The target was DNA polymerase III subunit psi from Bacteroidota, or possibly one domain of it.

Target sequence: MNTLDIQNPEQLFQSQKVFGSIALDNTFQTKVRVLVLHETATDLSEEDRGLAEKILGAAKVSTQEFLILNVFQESLSVHQAIQLYQPEVILVFSESKYTLGKNMSLPLFEILEIGGAKILRSVPLSVLPAHKNEREVLWKRLQTLFNLK

Starting antibody Fv, numbered sequentially along each chain: VH: DVQLQESGPSLVKPSQTLSLTCSVTGDSIFSLTDSWIRKFPGNRLEYMGYVDYFEFIAYNPSLKSRISITRDTSKNQYYLDLNSVTTEDTATYYCANNDGAYWGQGTLVTVSA VL: DIVLTQSPATLSVTPGNSVSLSCRASQSVGSYFHWYQQKSHESPRLLIKFISERASGIPSRFSGSGSGTDFTLSINSVETEDFGMYFCQQSYGEPETFGGGTKLEIK

All structures and binding effects here are computed predictions that only experiments could confirm.

The first mutant combined heavy Y50N/F56E with light Y32W. Heavy Tyr50 had leaned on target Lys132 and hydrogen-bonded to Arg135, heavy Phe56 had covered target Pro129 and Arg135, and light Tyr32 had touched target Asn133. It was far inferior to the start by the score. Asn50 made no lasting contact, Glu56 lay against target Leu51 and Arg135, and Trp32 met target Asn133 and Glu136. Asparagine was probably too short to replace the tyrosine, though the charge at 56 may also have hurt.

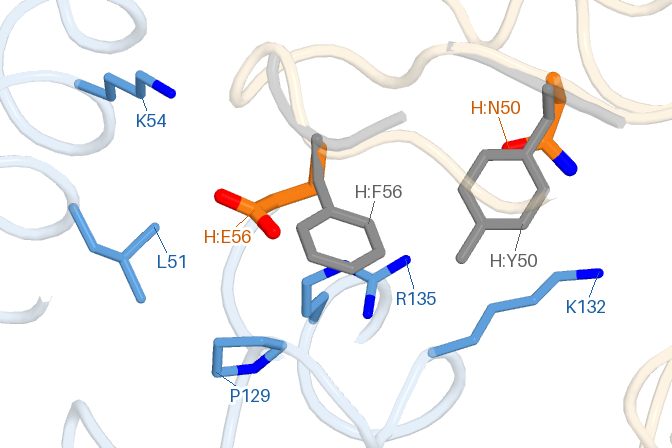
Heavy F56E and Y50N near target Leu51, Pro129, Lys132 and Arg135, with old side chains gray, new ones orange and target residues blue. Here and below, any dashes link polar atoms that lie close in one sampled model; a bond that most other predictions lack is treated as absent in the text.

Heavy F30Y changed a residue with no consistent target contact. The score was essentially unchanged, and the start remained the current lead. Tyr30 did not engage the target either, so its hydroxyl apparently had nothing to offer.

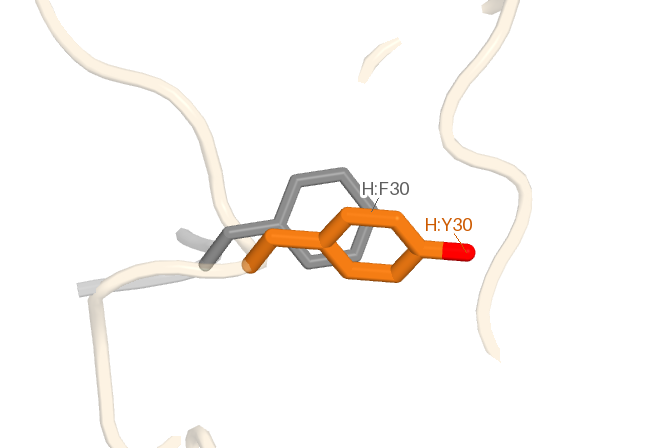
Heavy F30Y, with no target residue close enough to draw.

Next came heavy S31I/Y53N/F56K. Ser31 had made a backbone hydrogen bond to target Trp139, and Phe56 had rested on target Pro129 and Arg135. Tyr53 had lain across target Arg135, Glu136 and Trp139, bonding to the Glu136 backbone. By the score, this mutant was far inferior. It could not be placed reliably, so its contacts were unknown. Losing two rings while putting a positive charge near Arg135 was a plausible cause.

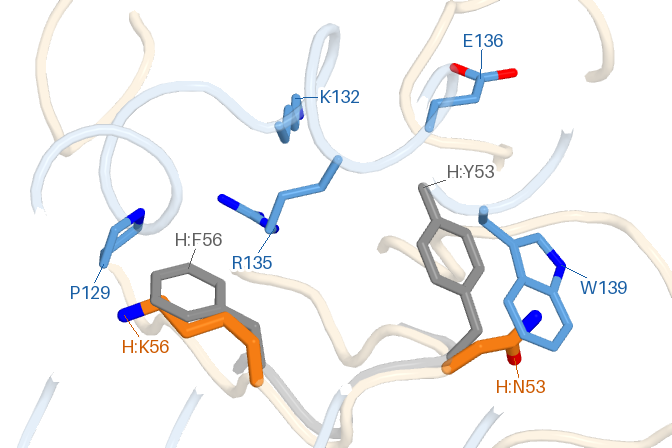
Heavy Y53N and F56K with target Pro129, Lys132, Arg135, Glu136 and Trp139.

Light Y32W was then tried alone, replacing the tyrosine against target Asn133. It scored about level with the current lead and was not kept. Trp32 held the same contact, suggesting that either ring served and that the first mutant's loss came from its heavy-chain mutations.

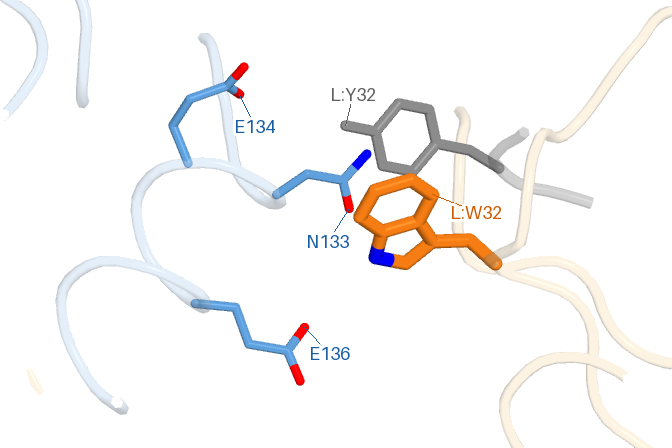
Light Y32W beside target Asn133, Glu134 and Glu136.

Another mutant joined heavy F54A/D99E to light Y92F. Heavy Phe54 had sat among target Ile55, Ala58, Arg135, Leu138, Trp139 and Leu142. Heavy Asp99 had formed a salt bridge with target Lys132 while close to the like-charged Glu136, and light Tyr92 had grazed target Asn133. The result was inferior by the score. Ala54 only brushed target Leu51, Lys54 and Ile55, Glu99 lost the bridge but stayed near Glu136, and Phe92 still grazed Asn133. The binder shifted, losing the hydrogen bonds of heavy Ser31 and Tyr53 as heavy Phe30 and Leu32 came into contact. Emptying the largely hydrophobic pocket was the likeliest cause, although it was not tested alone.

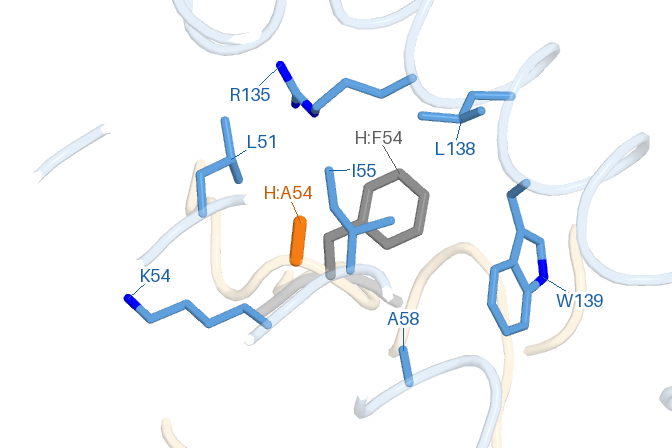
Heavy F54A among target Leu51, Lys54, Ile55, Ala58, Arg135, Leu138 and Trp139.

Heavy F56I replaced the ring lying on target Pro129 and Arg135. This mutant was superior by the score and became the current lead. Ile56 kept the Arg135 contact and, in this model, touched target Leu51 instead of Pro129. A branched aliphatic side chain may have fitted better between the leucine and the arginine's carbon stem. Glu56 had reached the same pair, but with a charge and alongside other mutations.

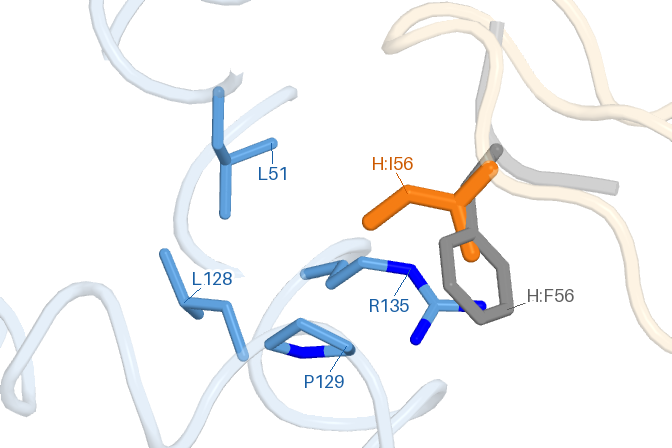
Heavy F56I with target Leu51, Leu128, Pro129 and Arg135.

On that background, heavy F54Y was combined with light Y92K/E96L. Phe54 had filled the pocket, Tyr92 had skimmed target Asn133, and Glu96 had formed a salt bridge with target Lys132. The combination was inferior by the score. Tyr54 kept the pocket contacts and added hydrogen bonds to the backbone of target Arg135 and Trp139, while Lys92 remained marginal and Leu96 merely rested against Lys132. Heavy Ser31 and Tyr53 lost their hydrogen bonds, and Tyr53 also left Arg135. These losses and the missing charge pair probably outweighed the new bonds.

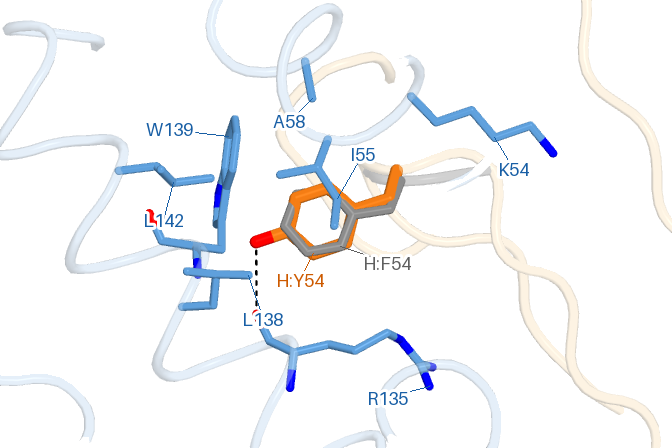
Heavy F54Y among target Ile55, Ala58, Arg135, Leu138, Trp139 and Leu142.

Heavy Y50A/D52W came with light S91G. Tyr50 had contacted target Lys132 and Arg135, Asp52 had formed a salt bridge with that arginine, and Ser91 had made a backbone hydrogen bond to target Asn133. The mutant was far inferior by the score, and no dependable binding arrangement emerged. Removing two polar partners of Arg135 together may explain this.

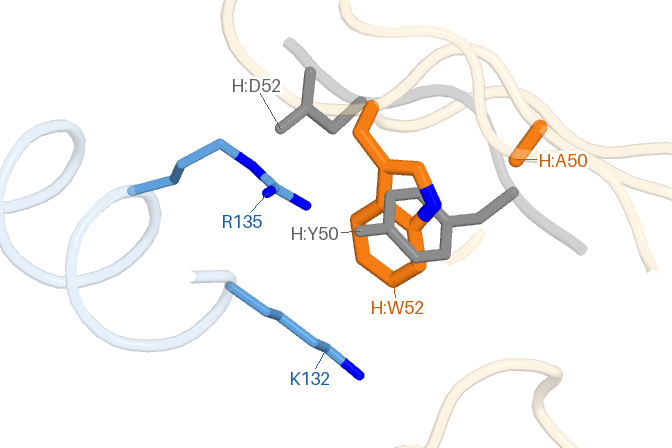
Heavy D52W and Y50A with target Lys132 and Arg135.

Heavy Y53E exchanged the ring that lay on target Arg135 and Trp139 and bonded to the Glu136 backbone. By the score it was inferior. Glu53 retained only the Trp139 contact, and heavy Asp99 lost its bridge to target Lys132. The position seemed to need the tyrosine's broad surface and hydroxyl, and an acid near Glu136 may have been unwelcome.

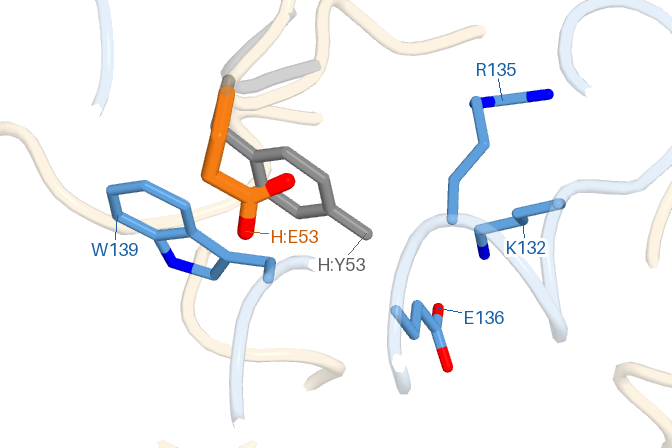
Heavy Y53E with target Lys132, Arg135, Glu136 and Trp139.

Heavy D52H/F54W/D99N altered the pocket residue and the two aspartates paired with target Arg135 and Lys132. It proved far inferior by the score. His52 touched and hydrogen-bonded to Arg135 without a salt bridge, Trp54 gained target Leu51 but lost Ala58 and Leu142, and Asn99 scarcely reached target Glu136. The hydrogen bonds from heavy Ser31 and Tyr53 also disappeared. Weaker charge pairing and an oversized ring could both have contributed.

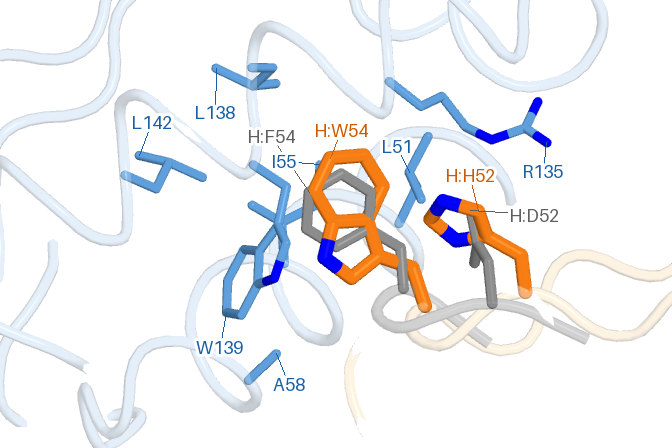
Heavy F54W and D52H with target Leu51, Ile55, Ala58, Arg135, Leu138, Trp139 and Leu142.

Heavy S31K was tried with light P95I/E96D. Ser31 had touched target Trp139 and made a backbone hydrogen bond to it, Pro95 had lacked a stable contact, and Glu96 had paired with target Lys132. This mutant was superior by the score, so all three mutations joined heavy F56I in the current lead. Lys31 and Asp96 preserved the old interactions, and Ile95 stayed off the target. Nearby, light Ser91 and Gly93 gained backbone hydrogen bonds to Lys132, and heavy Tyr53 gained a hydrogen bond to target Glu136, while heavy Asp99 lost its salt bridge. The shorter acid and the removal of proline may have let light CDR3 settle around Lys132, but no single mutation could be credited.

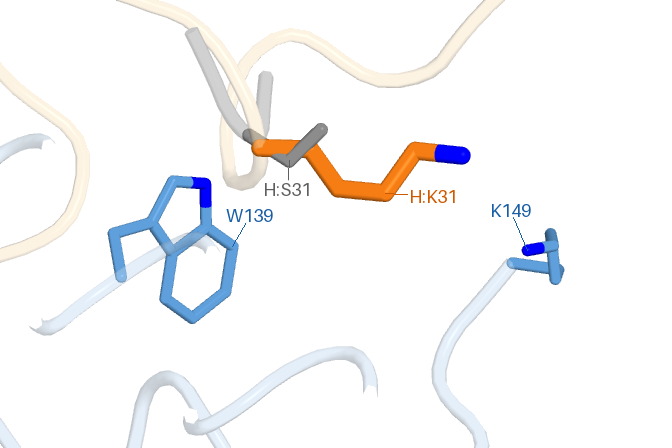
Heavy S31K with target Trp139 and Lys149.

Heavy D52Y changed only the aspartate paired with target Arg135. It was far inferior by the score, and the complex could not be modelled with confidence. A bulky neutral ring probably both removed the charge pairing and crowded the arginine.

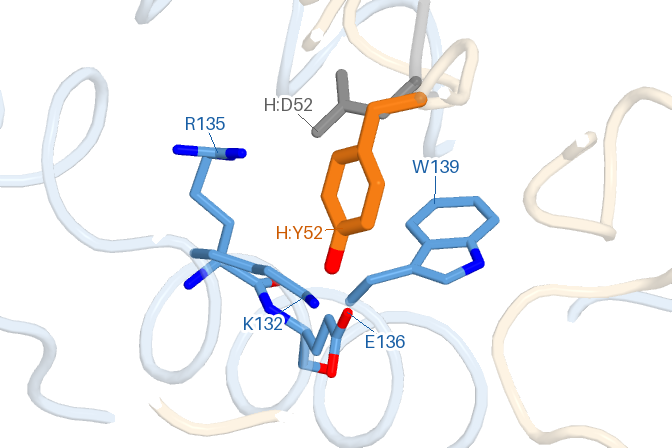
Heavy D52Y with target Lys132, Arg135, Glu136 and Trp139.

In heavy D52E/E55D/D99S, the original Asp52 had bridged to target Arg135, Glu55 had rested on target Lys54, and Asp99 had sat near target Glu136. The mutant was comparable by the score, leaving the current lead in place. Glu52 kept its salt bridge, Asp55 gained one with Lys54, and Ser99 removed the like-charge pairing. Light Ser91 gained a backbone hydrogen bond to target Asn133, but heavy Tyr53 lost its recently added bond to Glu136. Gains and losses may have cancelled, and position 52 apparently tolerated either acid.

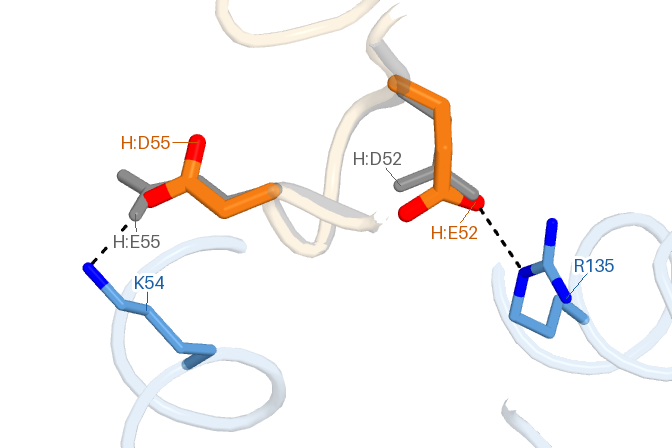
Heavy D52E and E55D with target Lys54 and Arg135.

Heavy F30D/Y53N/F54Y changed three rings. Phe30 by now touched target Lys60, Tyr53 engaged target Arg135, Glu136 and Trp139, and Phe54 occupied the pocket. By the score, the mutant was far inferior. Asp30 formed a salt bridge with Lys60 and Tyr54 again bonded to the target backbone, but Asn53 kept only Trp139, and light Glu94 lost its packing against target Lys132. Shrinking position 53 was a likely contributor, consistent with Y53E.

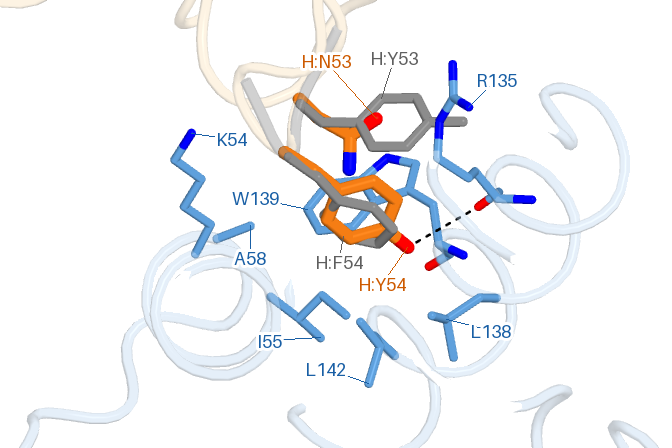
Heavy F54Y and Y53N among target Ile55, Ala58, Arg135, Leu138, Trp139 and Leu142.

The best design carried heavy S31K/F56I and light P95I/E96D. It was far superior to the start by the score, with a confidently predicted interface.

Final sequence: VH: DVQLQESGPSLVKPSQTLSLTCSVTGDSIFKLTDSWIRKFPGNRLEYMGYVDYFEIIAYNPSLKSRISITRDTSKNQYYLDLNSVTTEDTATYYCANNDGAYWGQGTLVTVSA VL: DIVLTQSPATLSVTPGNSVSLSCRASQSVGSYFHWYQQKSHESPRLLIKFISERASGIPSRFSGSGSGTDFTLSINSVETEDFGMYFCQQSYGEIDTFGGGTKLEIK

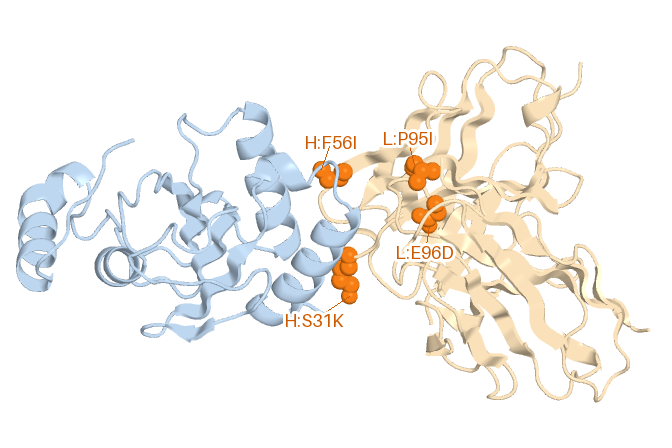
The final complex, with the target pale blue, the binder pale orange and side chains that differ from the start as orange spheres.

Overall, the predictions favored a heavy CDR2 that combined hydrophobic packing with a grip on target Arg135. That meant phenylalanine at 54 for the pocket, isoleucine at 56 beside target Leu51, tyrosines at 50 and 53, and an acid at 52. They also favored holding target Lys132 with an acid at light 96 and backbone hydrogen bonds from light CDR3, and keeping the backbone bond from heavy 31 to target Trp139. Heavy 30 and light 32 tolerated aromatic swaps. The clearest things to avoid were a bulky ring at heavy 52 and a smaller polar residue at heavy 53. Shrinking heavy 50, resizing heavy 54 or charging heavy 56 also looked unfavorable, though these were tested only in combinations.